Scientist: The target is a DUF4258 domain-containing protein from a Candidatus Bathyarchaeota archaeon: MKERGIGIEDLRRVFENPIFRFYDVSSRAEVTIGESILYDLKIFLVVIFRRKDDCLHIITIYPIRNVREEVERKVKSGRWIQI

The starting antibody Fv, numbered sequentially along each chain, is: VH: DVQLQESGPSLVKPSQTLSLTCSVTGDSVSSNFWSWIRKFPGNRLEYMGYVNPDGSTFYNPSLKSRISITRDTSKNQYYLDLNSVTTEDTATYYCANYNLAYWGQGTLVTVSA VL: DIVLTQSPATLSVTPGNSVSLSCRASQSIGYLLHWYQQKSHESPRLLIKAAYILDSGIPSRFSGSGSGTDFTLSINSVETEDFGMYFCQQSLNQPRTFGGGTKLEIK

Computed backbone of the complex, before any changes:
């Protein structure tokens, strides 16, 4: 997260403006996806997290470029369930 | 595959409590979110609320003071109670899983004197 | 609440022709829009999830497109079993809300 130039504002934007939301069966956690900019490129951030006592516990964050293809693969395989 | 089936009375008098049961097979009531939806005459659908795995609930604010969603994990069932009904609560009631991918058959409940 | 406006209210079509149904959201909802079919005396059936992903077992003549506020369900070469009601539903905010529906009927 910090080492890739992803900061708190990037996370805030993803949580405030999600374009997808899922439940990840394998990690038993929520997934939210939103737009961000990394090194002046438009990208999509996948954030995997759990809710804990009014807090969000981030498990994994990773960027993707082709969001529709990645989402379709994960949903069709049954890994991500829409919520 | 997950199957859901509603059961309960088809006729309820005004001011009484409408009580419905959803029987679930193919999944555990304790490990998922479970919803109630109703369809009014004229094809308007209303999401009523859900119960989650830890037993906590969400209720549509339009129904908050009247609605209760509960479960019995030993019977693999969850329930709708809607109190103080009026004729405006006449609708077909559906149980469904959280993401609305699996629906029961629906049960028409008429509220009439 | 997020309002979903579906148009047209009724669409008459001859089997074999193609149609498109519209759903417009009162605010941007990303891809958090789902399409359902409901035939007479049946429960709703999920067709399209996340705006564009066909649910398992749904014929390929159905497709979904759009994001943000404007969404389309397309049926290529309508078949007789396709007549009925079509609803969109948003999952961005609670309460979940549905559109008013489009009735697809035989011309």
């Amino acid at each position: 997260m910090k080492e890739r130039g992803i900061g708190i504002e990037d996370l805030r934007r993803v949580f405030e403006n999600p374009i997808f939301r899922f439940y990840d069966v394998s990690s038993r956690a929520e997934v939210t996806i939103g737009e961000s900019i990394l090194y002046d490129l438009k990208i999509f951030l996948v954030v995997i997290f759990r809710r804990k006592d009014d807090c969000l516990h981030i498990i994994t964050i990773y960027p993707i470029r082709n969001v529709r293809e990645e989402v379709e693969r994960k949903v069709k395989s049954g890994r991500w369930i829409q919520i | 595959d997950v199957q859901l089936q509603e059961s309960g009375p088809s006729l309820v008098k005004p001011s009484q409590t409408l009580s419905l049961t959803c029987s679930v097979t193919g999944d555990s009531v304790s490990s998922n979110f479970w919803s109630w939806i109703r369809k009014f005459p004229g094809n308007r659908l209303e999401y009523m609320g859900y119960v989650n795995p830890d037993g906590s609930t969400f209720y549509n604010p339009s129904l908050k003071s009247r609605i209760s969603i509960t479960r019995d994990t030993s019977k693999n069932q969850y329930y709708l109670d809607l109190n103080s009904v009026t004729t405006e609560d006449t609708a077909t009631y559906y149980c469904a899983n959280y993401n609305l991918a699996y629906w029961g058959q629906g049960t028409l409940v008429t509220v009439s004197a | 609440d997020i309002v979903l406006t579906q148009s047209p209210a009724t669409l008459s079509v001859t089997p074999g022709n193609s149609v498109s149904l519209s759903c417009r959201a009162s605010q941007s909802i990303g891809y958090l829009l789902h399409w359902y079919q409901q035939k007479s005396h049946e429960s709703p059936r999920l067709l399209i999830k996340a705006a564009y992903i066909l649910d398992s077992g749904i014929p390929s003549r159905f497709s979904g497109s759009g994001s943000g506020t404007d969404f389309t369900l397309s049926i290529n070469s309508v078949e007789t079993e396709d007549f009925g009601m079509y609803f969109c539903q948003q999952s961005l905010n609670q309460p979940r809300t549905f559109g008013g529906g489009t009735k697809l009927e035989i011309k």

Colleague: Every structure and binding effect we discuss is computed, not measured.

Scientist: What does heavy Y98M do, in CDR-H3?

Colleague: It is predicted to improve binding, and becomes the reference. Both side chains lie against I83, the target's terminal residue, so the contacts don't explain the gain. Flexible methionine may fit there more easily than a rigid ring.

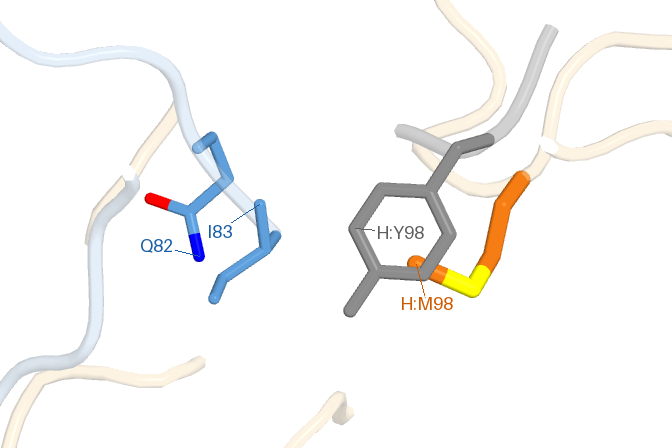
Heavy Y98M beside target Q82 and I83, with the old side chain gray, the new one orange and target residues blue. These views use one predicted model apiece and draw its polar contacts as dashes; the text counts only contacts that most of the models share.

Scientist: And light Y31R, in CDR-L1?

Colleague: Predicted affinity decreases sharply. Tyrosine rests against target I19, F20 and R68, and forms a backbone hydrogen bond with I19. Arginine makes a salt bridge to target E35, but the pose shifts, the backbone bond moves to P18, and contacts with F20, Q82 and V75 are lost. The new charge pair apparently cannot make up for that.

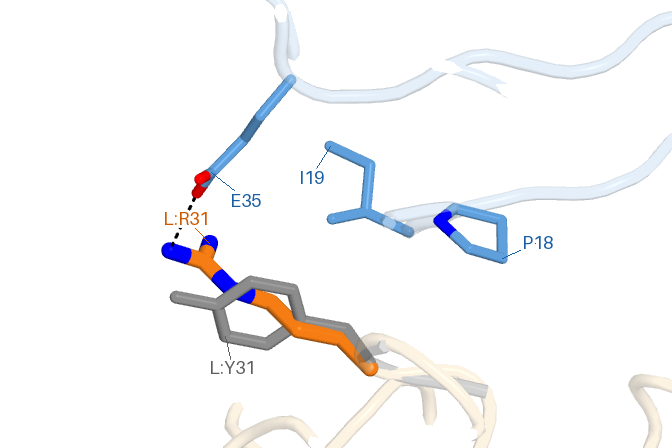
Light Y31R with target P18, I19 and E35, the old binder overlaid on the new pose.

Scientist: What about heavy M98I together with heavy N99S?

Colleague: This mutant is expected to be a stronger binder, so both edits carry forward. Isoleucine keeps the contact with target I83. Serine still touches target Q82, though without asparagine's hydrogen bond to its backbone. Heavy F33 also settles against target Y23 and I83. That extra nonpolar contact may help, but neither edit can be credited alone.

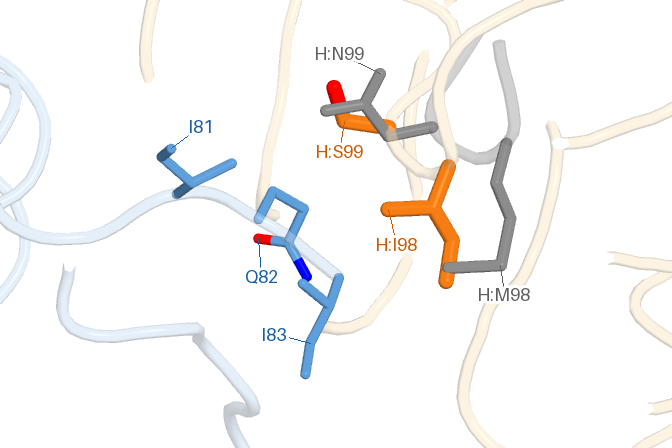
Heavy M98I and N99S near target I81, Q82 and I83.

Scientist: Does light R96K, in CDR-L3, matter when the charge stays the same?

Colleague: Yes, it is predicted to bind more tightly, and becomes the reference. Arginine only grazes target I83, whereas lysine lies against it and hydrogen-bonds to Q82. Light Y36, light Q89 and the heavy S99 backbone also gain bonds to target Q82, while some contact with I19 and F20 goes. The slimmer lysine tip may leave room for this polar network.

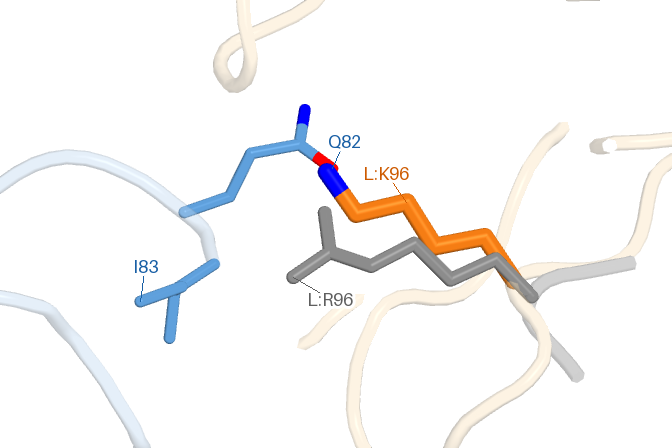
Light R96K with target Q82 and I83, the old binder overlaid on the new pose.

Scientist: How does light L92S fare, in the same loop?

Colleague: It is predicted to impair binding severely. The backbone hydrogen bond to target R21 survives, but serine loses leucine's contact with P18. Light Y36 and Q89 also let go of target Q82. Leucine's nonpolar bulk probably helps seat the whole loop.

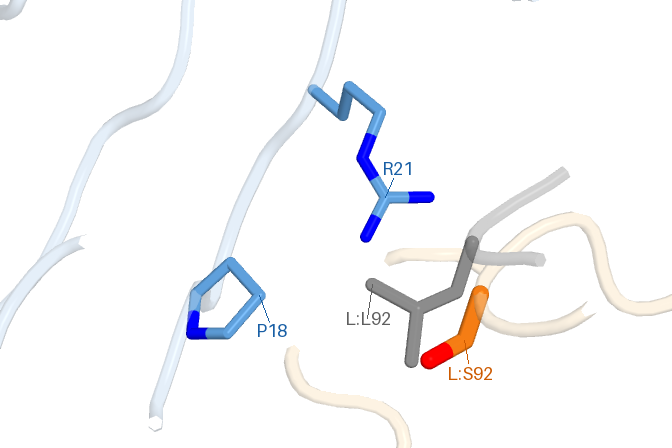
Light L92S beside target P18 and R21.

Scientist: And shortening a side chain with light Q94N?

Colleague: That mutant is expected to be a weaker binder. Glutamine hydrogen-bonds to the backbone of target I83, while asparagine makes no lasting contact. It has the same amide but one carbon less, so it probably falls short. The bonds from light Y36 and Q89 to target Q82 disappear here too.

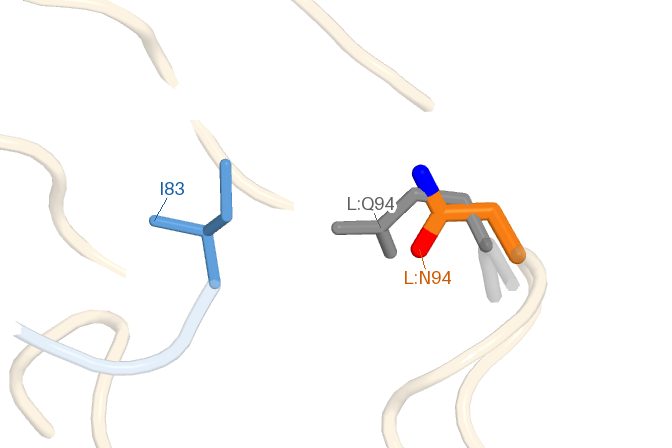
Light Q94N near target I83.

Scientist: What happens with light L32N, in CDR-L1?

Colleague: Predicted affinity increases, and this is the new reference. Leucine simply leans on target F20 and R21. Asparagine keeps the F20 contact and adds hydrogen bonds to the backbone of I19 and R21. An amide can both donate and accept, which likely suits the exposed backbone of this strand.

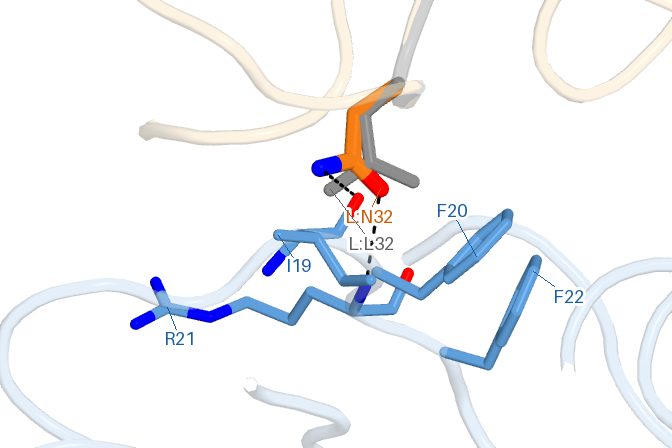
Light L32N alongside target I19, F20, R21 and F22.

Scientist: Suppose we put a charge in CDR-H3, with heavy I98R?

Colleague: Predicted affinity is essentially unchanged, so isoleucine stays. Arginine trades target I83 for Y23 and I81, and heavy L100 gains contact with target Q82. Meanwhile heavy F33 leaves target Y23, and light Q94 and K96 lose their hold on target I83. The gains and losses seem to cancel.

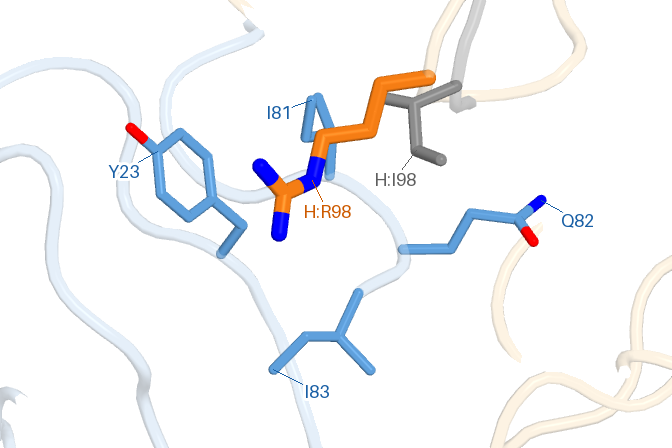
Heavy I98R among target Y23, I81, Q82 and I83.

Scientist: What about removing a hydroxyl in CDR-L2, with light Y52F?

Colleague: It is predicted to bind about as tightly as the reference, which stands. The hydrogen bond to the backbone of target R68 goes, but the ring still sits against F20 and R68. That suggests the ring matters more than the hydroxyl.

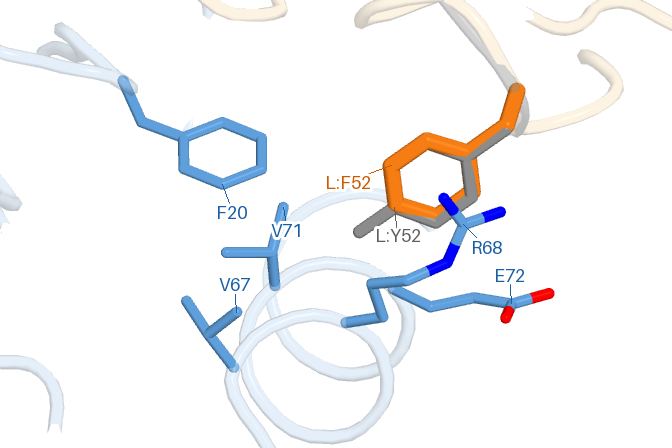
Light Y52F with target F20, V67, R68, V71 and E72.

Scientist: And heavy S99N combined with light Y31F?

Colleague: No real change in binding is predicted, and neither edit is kept. Like serine, asparagine touches target I81 and bonds to Q82 through its own backbone. Phenylalanine retains the F20 contact and the backbone bond with target I19, though it no longer rests against I19. The main interactions survive.

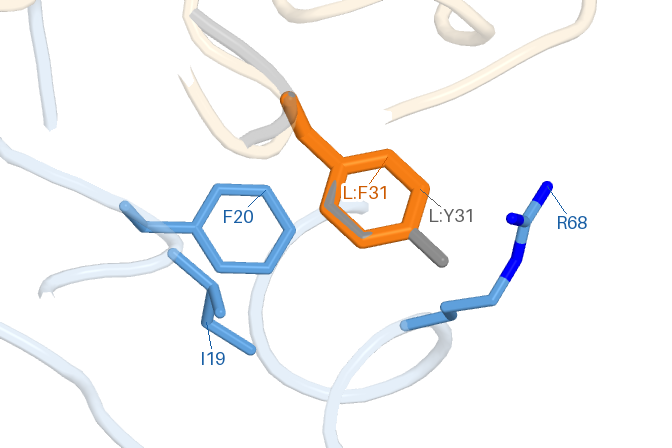
Light Y31F near target I19, F20 and R68.

Scientist: What does heavy S99N do by itself?

Colleague: Again predicted affinity holds level, so serine remains. The contacts with target I81 and Q82 are the same, as one might expect when the hydrogen bond comes from the backbone. This also suggests that light Y31F is close to neutral in the paired mutant.

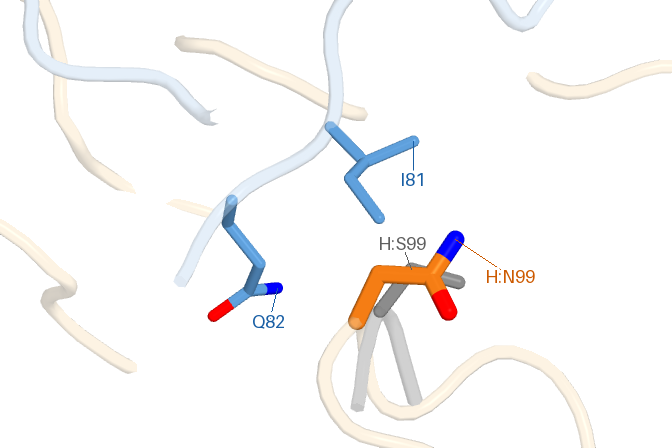
Heavy S99N beside target I81 and Q82.

Scientist: How about a ring next door, heavy L100F?

Colleague: It is expected to be neither a stronger nor a weaker binder, and the reference stays. Leucine and phenylalanine both just brush target Q82, so the larger side chain seems to find no extra surface to cover.

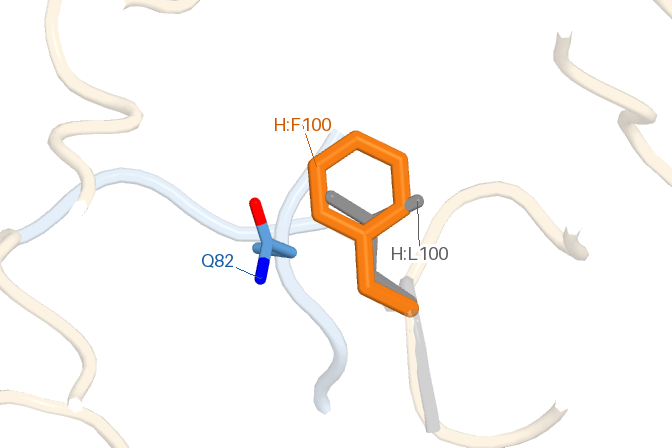
Heavy L100F near target Q82.

Scientist: What comes of light I53K, in CDR-L2?

Colleague: It is predicted to bind far more weakly. Isoleucine nestles against V71, E72, V75 and K76 on the target's helix. Lysine gives up that packing for a salt bridge with E72, and heavy S99 and light Y36 lose their hydrogen bonds to target Q82. An exposed charge pair is probably a poor exchange for a snug nonpolar fit.

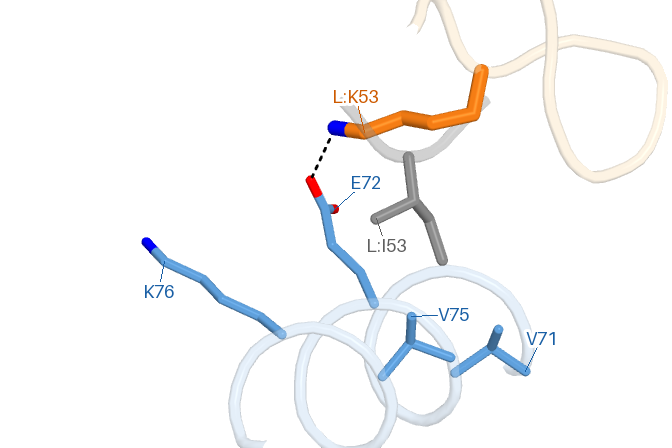
Light I53K against target V71, E72, V75 and K76.

Scientist: And a large hydrophobic residue there, light I53W?

Colleague: Predicted affinity decreases, though less than with lysine. Tryptophan covers target E72, V75 and K76 but misses V71. Light Y52 and H34 gain hydrogen bonds to the target, while heavy S99 and light Y36 again lose theirs to Q82. Shape seems to count as well as hydrophobicity, so isoleucine stays.

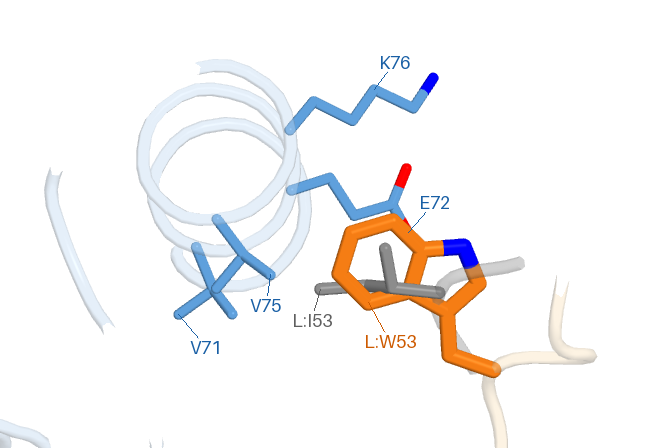
Light I53W against target V71, E72, V75 and K76.

Scientist: How does light Y31R behave in the current reference?

Colleague: It is predicted to impair binding, less severely than before, and is dropped. Arginine keeps the backbone bond with target I19 and the F20 contact, but stops packing against I19 and sits close to the positive R68. Phenylalanine loses the same packing at no apparent cost, so charge repulsion or the missing ring is the likelier cause.

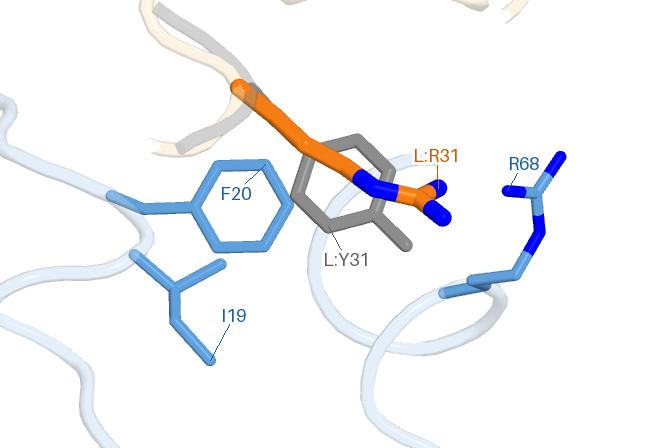
Light Y31R with target I19, F20 and R68.

Scientist: Which design comes out best overall?

Colleague: The reference carrying heavy Y98I and N99S with light L32N and R96K. It is expected to be a much stronger binder than the starting design, and its modelled interface is confident.

Its sequence is: VH: DVQLQESGPSLVKPSQTLSLTCSVTGDSVSSNFWSWIRKFPGNRLEYMGYVNPDGSTFYNPSLKSRISITRDTSKNQYYLDLNSVTTEDTATYYCANISLAYWGQGTLVTVSA VL: DIVLTQSPATLSVTPGNSVSLSCRASQSIGYNLHWYQQKSHESPRLLIKAAYILDSGIPSRFSGSGSGTDFTLSINSVETEDFGMYFCQQSLNQPKTFGGGTKLEIK

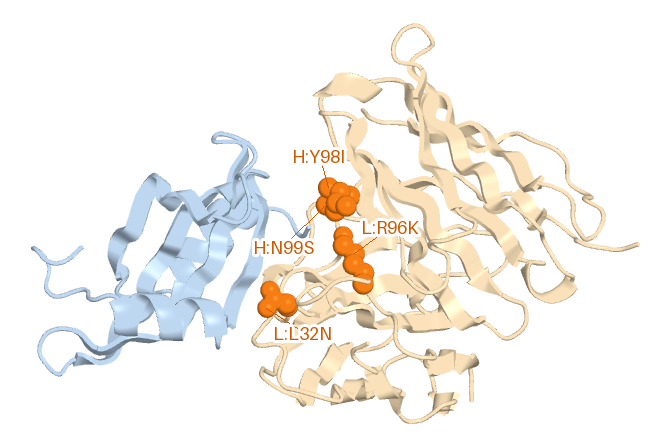
The final complex, with the target pale blue, the binder pale orange and the side chains that differ from the start as orange spheres.

Scientist: So what does this target want from a binder?

Colleague: The predictions favor holding three patches. Along target P18 to R21, they favor an aromatic ring at light 31, asparagine at light 32 to bond with the backbone, and leucine at light 92 against P18. At the target's helix, they favor a ring at light 52 and a compact, branched hydrophobic residue at light 53.

At the target's tail, light Y36, Q89 and K96 supply hydrogen bonds to Q82, and light 94 needs glutamine's reach to the I83 backbone. Heavy F33 and I98 cover target I83, although heavy 98, 99 and 100 tolerate some variation.

The predictions argue against arginine at light 31, lysine or tryptophan at light 53, and shrinking light 92 or 94. Both mutants that trade packing for a salt bridge are predicted to bind far more weakly.